# Shaping a nanobody against a clostridial HicB-like antitoxin

The starting design was a 119-residue nanobody that lay with one flank against its target, a HicB-like antitoxin domain-containing protein from Clostridia.

Target: MYKENYDFPAIIINHSSDDYEIRIYDFKEVTVYDDNLDDCYSAIQEALEGEIYKYICLNKEIPKATSIEEISLDYNQTVFNIKINTEEAIKKSKRLGVIVPKEL

Starting nanobody: EVQLVESGGGLVQAGGSLRLSCAASGFSFSNPWTGWYRQAPGKQRVVVASIDNHGNIRYPDSVKGRFTISRDNAKNTVYLQMNSLKPEDTAVYYCAKLSLEGNTPKMHWGQGTQVTVSS

Predicted structure:
């Protein structure tokens, strides 16, 4: 059974003032780069929604979120919980035509 | 609207010290990260001190032991104490604050203050 909402720690890495990376701690391959933080945030939200959609389509257990308190950060990093609504993730991923692979 | 104003920059001889201040106003803090960046001529703006959302303080090796970030919540002010200054510390220094507005992270920047370290 899938939850109505999920929260996952997202690490913001600021390589320089125009060089942002956001990575989802518990989904190692969910990362985006952008020179604008707002765009970077929008992109990572879509990427995570698509990843969760793939898990649901494959009837796979969604990874347990790591607690923010357990995450080590470097001098150019911060962390926040990104919230994903399951119904919206499915709806958006279908609209965007997210391809579901054979396996994750 | 969030506003950040740096002060305390200036000209100092190598080996000297400066204390930068960053006064914040406006409201939208729910999980604040704050830090100091610097931008040397012809280079990208990079972090030199940070306080993360857990209150942990971190520095890159280039300034560790010489720079100290601190925060006075009563005055809504963040400081950077810079000791044993070197010519390579010459840069415009910016304070920055990450705020969460709803679920969206926003980066806020000050106007910068010039620090010049002479030989």
């Amino acid at each position: 059974m899938y939850k109505e909402n999920y929260d996952f720690p997202a690490i913001i890495i600021n390589h320089s003032s125009d060089d942002y990376e956001i990575r989802i701690y518990d989904f190692k391959e969910v990362t985006v780069y952008d020179d604008n933080l707002d765009d970077c945030y929008s992109a990572i939200q879509e990427a995570l929604e698509g990843e969760i959609y793939k898990y649901i389509c494959l009837n796979k257990e969604i990874p347990k979120a790591t607690s923010i308190e357990e995450i080590s950060l470097d001098y150019n990093q911060t962390v926040f919980n990104i919230k994903i609504n399951t119904e919206e993730a499915i709806k958006k991923s279908k609209r965007l035509g997210v391809i579901v692979p054979k396996e994750l | 609207e969030v506003q950040l104003v740096e002060s305390g920059g200036g000209l100092v001889q190598a080996g000297g010290s400066l204390r930068l201040s960053c006064a914040a106003s406006g409201f939208s803090f729910s999980n604040p990260w704050t830090g100091w960046y610097r931008q040397a001529p012809g280079k990208q703006r990079v972090v030199v001190a940070s306080i993360d959302n857990h209150g942990n303080i971190r520095y890159p090796d280039s300034v560790k032991g010489r720079f100290t970030i601190s925060r006075d919540n009563a005055k809504n002010t963040v400081y950077l104490q810079m000791n044993s200054l070197k010519p390579e510390d010459t840069a415009v220094y910016y304070c920055a604050k990450l705020s969460l507005e709803g679920n969206t992270p926003k980066m806020h920047w000050g106007q910068g203050t010039q620090v010049t370290v002479s030989s």

Framework residues Tyr37, Gln44 and Arg45 met the target's Asn14, Ser16 and Ser17, while Val47 and Pro60 rested against its Tyr75. CDR1 placed Trp33 on target Thr78, and CDR2 followed the stretch from Ile68 to Val79. CDR3 covered the target's strand residues Ile12 and Phe80 and a helix bearing Asp38 and Tyr41. All structures and shifts in binding here came from computation, not experiment.

Each candidate was made from, and compared with, the best design so far, called the reference.

## T104F and P105Y

The first candidate put two aromatic rings into CDR3, where Thr104 had leaned on target Tyr41 and Pro105 had nestled among Ile12, Tyr41 and Phe80. It ranked far worse than the start. No reliable binding pose emerged. The rings may have been too bulky, or the loop may have needed proline's rigidity.

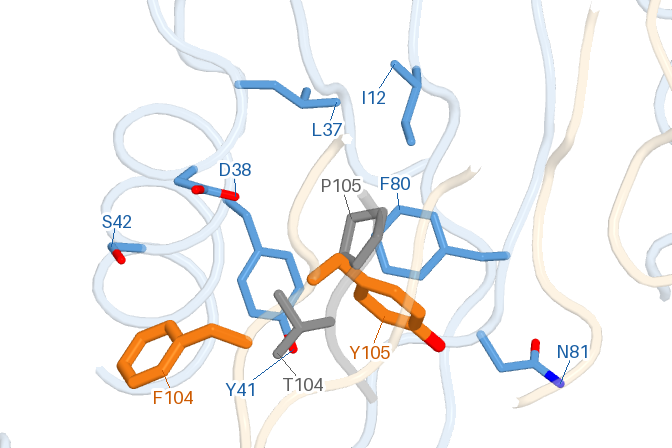
T104F and P105Y are shown with old side chains in gray, new ones in orange, and target residues including Ile12, Tyr41 and Phe80 in blue. Here and below, any dashes link polar atoms that lie close in one sampled model; the discussion ignores those that don't recur across predictions.

## S50R, Y59R and N103H

Binder Ser50 had hydrogen-bonded to the backbone of target Tyr75, a residue Tyr59 only brushed, and Asn103 had bonded through its own backbone to target Tyr41. With all three replaced, computed binding fell steeply. The nanobody could not be placed with confidence, so crowding by the much longer Arg50 was only one possible cause.

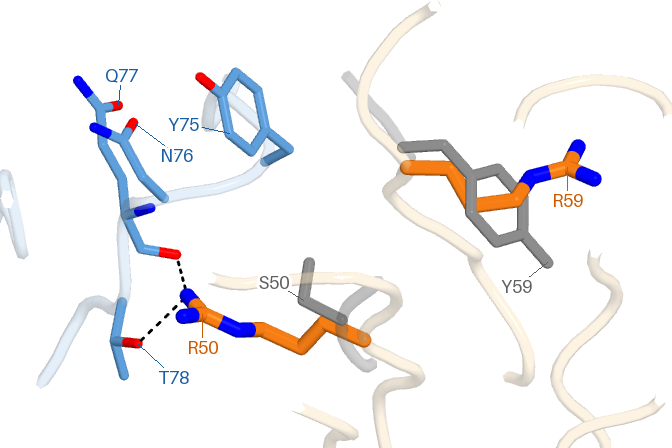
S50R and Y59R appear beside target residues Tyr75 to Thr78.

## N31G and M107I

Asn31 in CDR1 had no stable partner, and Met107 in CDR3 just grazed the target's Tyr20 and Leu37. This candidate scored below the reference. Its pose was uncertain, leaving no contacts to explain the loss.

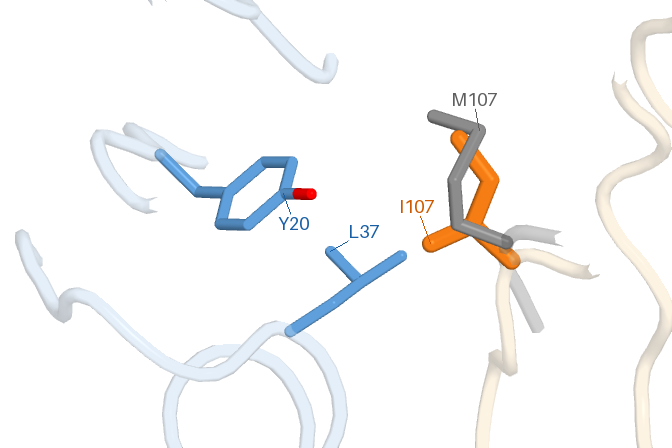
M107I is shown with target Tyr20 and Leu37.

## Y59F and N103I

Next, binder Tyr59, at the fringe of target Tyr75, lost its hydroxyl, and Asn103, whose backbone held target Tyr41, became isoleucine. Computed binding went down, again without a dependable pose. A branched side chain might have strained CDR3, but the two mutations were not separated.

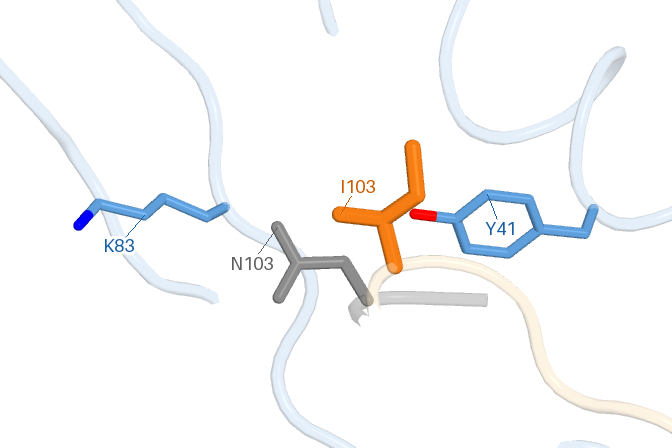
N103I appears with target Tyr41 and Lys83.

## N53Q, H54F and R58K

These three CDR2 residues each had a hydrogen bond to the target's backbone: Asn53 at Val79, His54 at Ile68 and Arg58 at Leu73. The candidate ranked better and became the reference.

All three bonds disappeared, and binder Asp52 loosened from target Leu73. Gln53 only skimmed Ile68 and Val79, but Phe54 still covered Ile68 and Glu69, and Lys58 lay along Leu73 to Tyr75. A more hydrophobic ring plausibly suited Ile68, although no single mutation could take the credit.

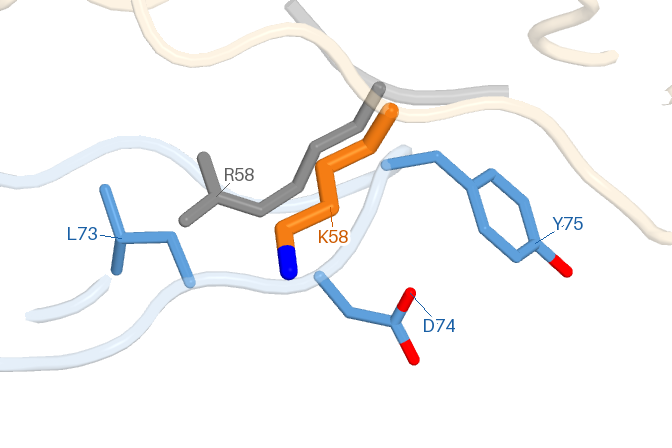
R58K is shown alongside target Leu73, Asp74 and Tyr75.

## D52N, F54A and K58R

This candidate neutralized Asp52, at the edge of target Leu73, removed the Phe54 ring from Ile68 and Glu69, and put arginine back beside Leu73 to Tyr75. It scored below the reference. Arg58 regained its hydrogen bond and Asn52 stayed peripheral, but Ala54 made no lasting contact, which suggested that the missing ring was the main cost.

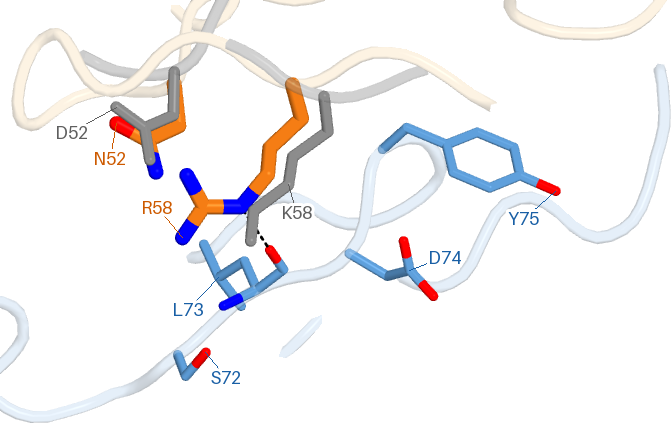
D52N and K58R appear with target residues Ser72 to Tyr75.

## Q53K, P105Y and K106H

Binder Gln53 had lightly touched target Ile68 and Val79, Pro105 had sat against Ile12, Tyr41 and Phe80, and Lys106 had formed a salt bridge with Asp38. Changing them sent computed binding far down, and no trustworthy pose remained. Both candidates carrying Tyr105 had now fared badly, casting suspicion on it, though neither tested it alone.

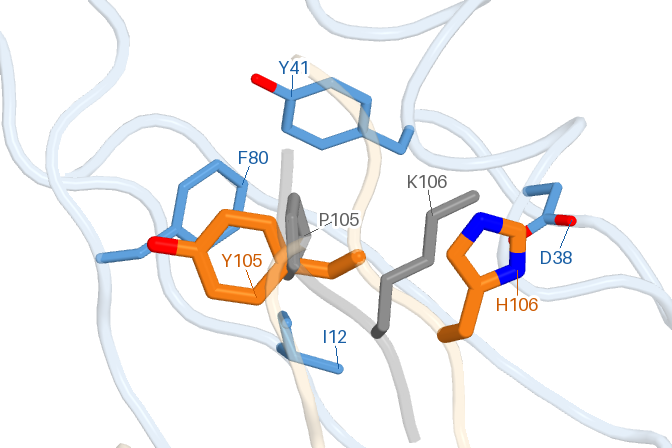
P105Y and K106H are shown with target Ile12, Asp38, Tyr41 and Phe80.

## D52W and F54W

Tryptophans replaced Asp52, which scarcely reached target Leu73, and Phe54, which lay over Ile68 and Glu69. The result ranked worse.

Yet Trp52 engaged Ile68, Leu73 and Val79, Trp54 kept the old partners, and binder Asn31 gained a hydrogen bond to the Val79 backbone. Elsewhere, framework Gln44 lost its bond to target Ser16, so perhaps the large rings shifted the whole nanobody. Added contact did not guarantee a better fit.

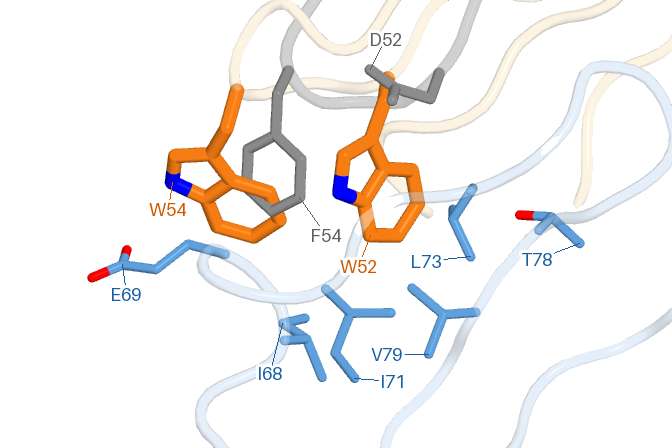
D52W and F54W appear with target residues including Ile68, Glu69, Leu73 and Val79.

## F54L and N103M

Leucine replaced the ring facing target Ile68 and Glu69, and methionine replaced the asparagine whose backbone bonded to Tyr41. Computed binding stayed about level, and the reference was kept.

Leu54 held only Glu69, and Met103 merely brushed Tyr41, Phe80 and Asn81. However, binder Gln53 settled onto Ile68 and Val79, and Ser50 onto Tyr75, possibly offsetting those losses.

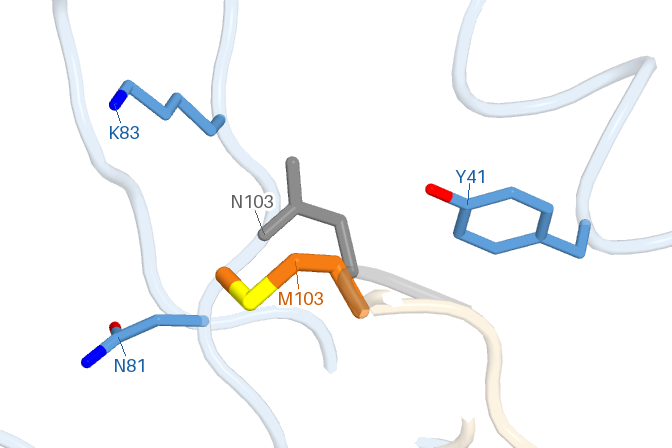
N103M is shown near target Tyr41, Asn81 and Lys83.

## Q53D and N103Q

Binder Gln53, in glancing contact with target Ile68 and Val79, became acidic, while Asn103, bonded to Tyr41, grew by one carbon. This pair scored below the reference.

Gln103 reached target Ile82 and Lys83, bonding to the latter's backbone, but Asp53 found no steady partner and the framework bond from Gln44 to Ser16 vanished. A short, charged side chain may have been a poor match for those hydrophobic neighbours of position 53.

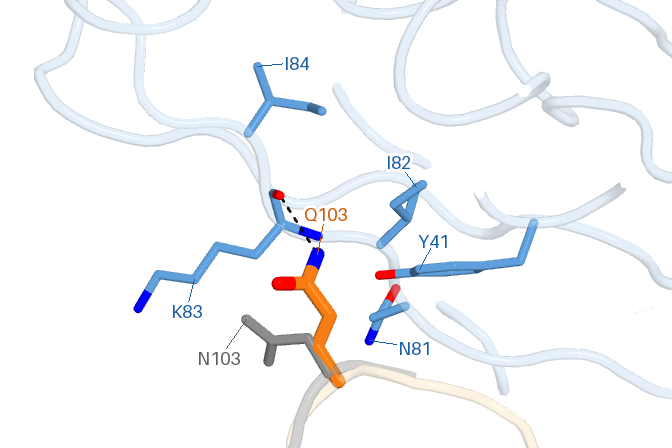
N103Q appears with target Tyr41 and Asn81 to Ile84.

## K58R and N103G

Lys58, stretched along target Leu73 to Tyr75, reverted to arginine, and Asn103, the backbone partner of target Tyr41, lost its side chain. Computed binding went up, and both mutations were carried forward.

Arg58 restored the hydrogen bond to the Leu73 backbone, this time with Phe54 present. Gly103 only grazed Tyr41 and Phe80. The gain could have come from the restored bond, a more relaxed CDR3, or both.

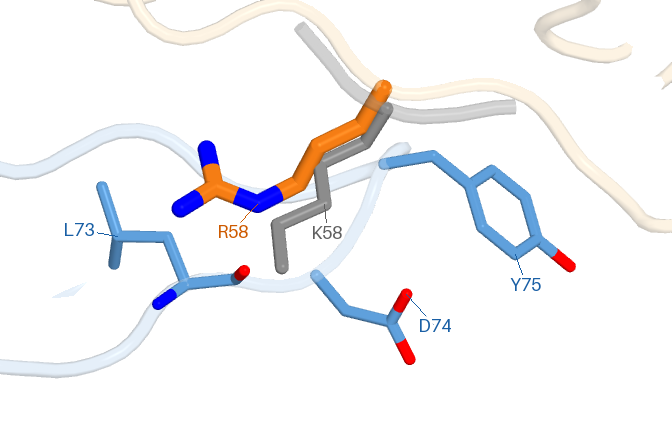
K58R is shown beside target Leu73, Asp74 and Tyr75.

## T104R

A single mutation then changed binder Thr104, which had simply rested on target Tyr41. The candidate scored above the reference and took its place.

Arg104 kept that contact, added a salt bridge to Asp38, and hydrogen-bonded to both the Asp38 backbone and Ser42. Arginine probably suited this helix because its long stem could lie against the aromatic ring while its charged tip reached the acidic and polar groups nearby.

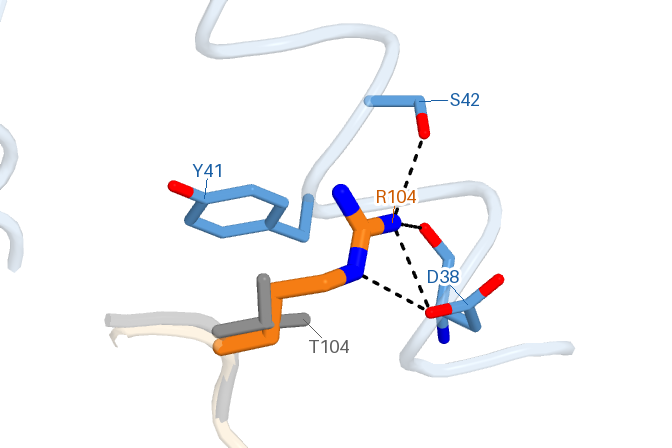
T104R appears with target Asp38, Tyr41 and Ser42.

## P32V and L98I

Pro32 in CDR1 had no consistent target contact, and Leu98 in CDR3 by now only skimmed Ile12 and Thr78. Replacing them gave a candidate that ranked better and became the reference.

Val32 still had no steady partner, but Ile98 pressed against target Thr78, and the Gly103 backbone gained a hydrogen bond to Tyr41. Either mutation might have helped the loops settle.

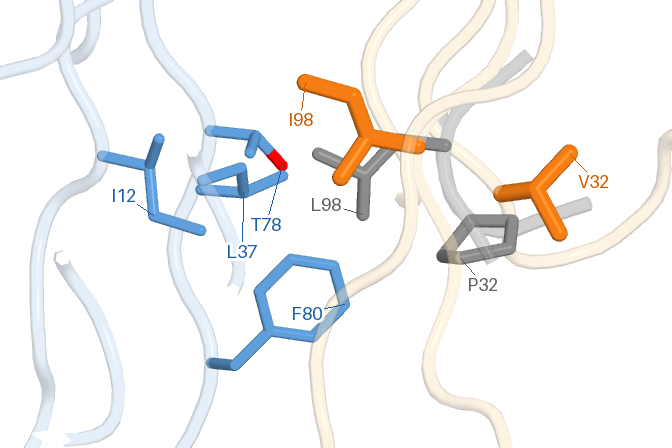
P32V and L98I are shown with target Ile12, Leu37, Thr78 and Phe80.

## G103F

Phenylalanine alone replaced binder Gly103, whose backbone was bonded to target Tyr41. The candidate scored far below the reference.

The bond survived and the ring gained no partner, so the contacts did not explain the drop. The loop may have favored glycine's flexibility, or paid for an exposed ring. Size alone seemed insufficient, since methionine had been tolerated here in an earlier background.

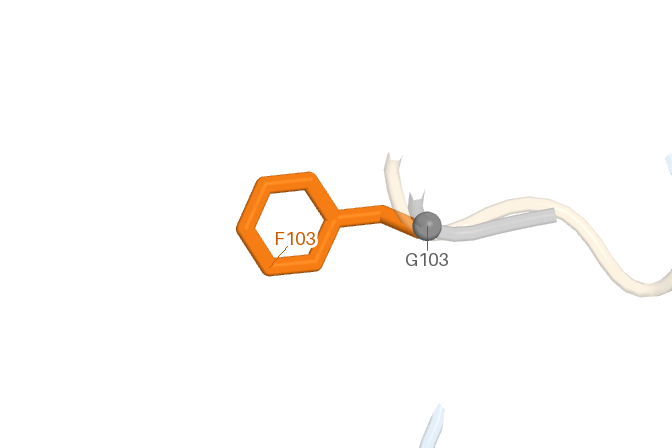
G103F is shown with no target residue close enough to be drawn.

## I57L and K106R

Two conservative mutations altered binder Ile57, which had no regular target contact, and Lys106, salt-bridged to target Asp38. The candidate ranked about the same and was not adopted.

Leu57 remained uninvolved, while Arg106 gave up the bridge and only brushed Leu37. With Arg104 also paired to Asp38, that bridge may have been dispensable.

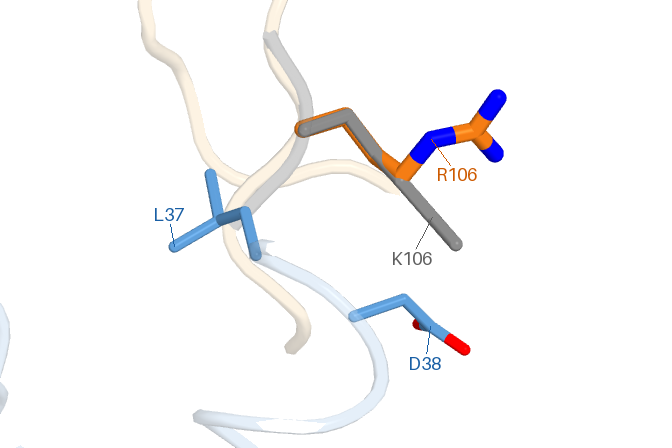
K106R appears near target Leu37 and Asp38.

## F54L, Y59G and L100F

Binder Phe54 had covered target Ile68 and Glu69, Tyr59 had just reached Tyr75, and Leu100 had leaned on Phe80. With all three mutated, computed binding dropped sharply.

Phe100 touched both Ile12 and Phe80 and Gly59 stayed marginal, but Leu54 lost steady contact and Gly103 lost its bond to Tyr41. Since F54L had earlier appeared in a neutral candidate, a CDR2 loosened by glycine or a CDR3 displaced by the new ring may have contributed.

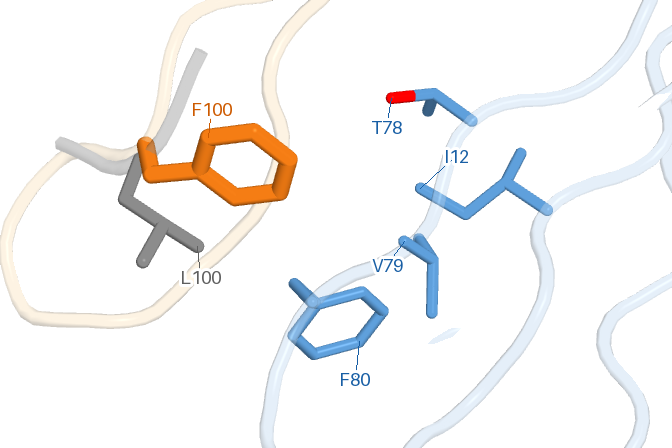
L100F is shown with target Ile12, Thr78, Val79 and Phe80.

## P32V, N53Q, H54F, L98I, N103G and T104R together

The best design carried these six mutations, with its original Arg58 restored. It ranked far better than the start, and its interface was predicted with confidence.

Final nanobody: EVQLVESGGGLVQAGGSLRLSCAASGFSFSNVWTGWYRQAPGKQRVVVASIDQFGNIRYPDSVKGRFTISRDNAKNTVYLQMNSLKPEDTAVYYCAKISLEGGRPKMHWGQGTQVTVSS

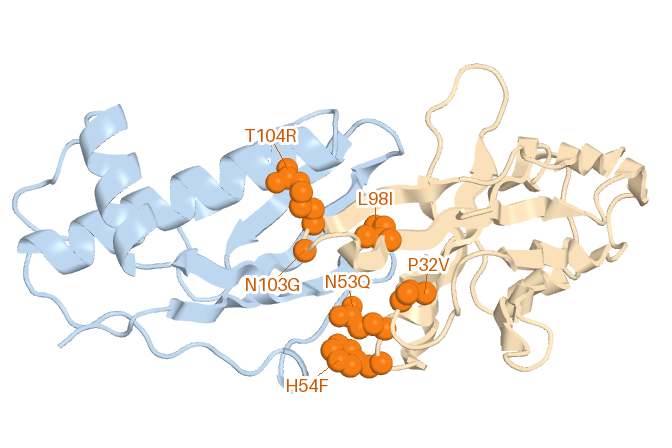
The whole final complex is shown with the target in pale blue, the binder in pale orange and side chains that differ from the start as orange spheres.

The predictions favored a binder that kept its side-on footing. Tyr37, Gln44 and Arg45 bonded to target Asn14, Ser16 and Ser17, while Trp33, Val47, Ser50 and Pro60 lined Tyr75 to Thr78, though most of these positions were never varied. In CDR2, the preferred combination was a neutral Gln53 bonding to target Thr78 and Val79, a phenyl ring at 54 over Ile68 and Glu69, and Arg58 reaching the Leu73 backbone.

In CDR3, the models favored aliphatic residues at 98 and 100 against target Thr78 and Phe80, glycine at 103, and compact Pro105 among Ile12, Leu37, Tyr41 and Phe80. Arginine at 104, spanning target Asp38, Tyr41 and Ser42, gave the only gain traced to one mutation.

The clearest thing to avoid was phenylalanine at 103. Less certainly, because they came with other mutations, the predictions also disfavored tyrosine at 105, arginine at 50, aspartate at 53, alanine at 54, loss of the ring at 59, and paired tryptophans at 52 and 54.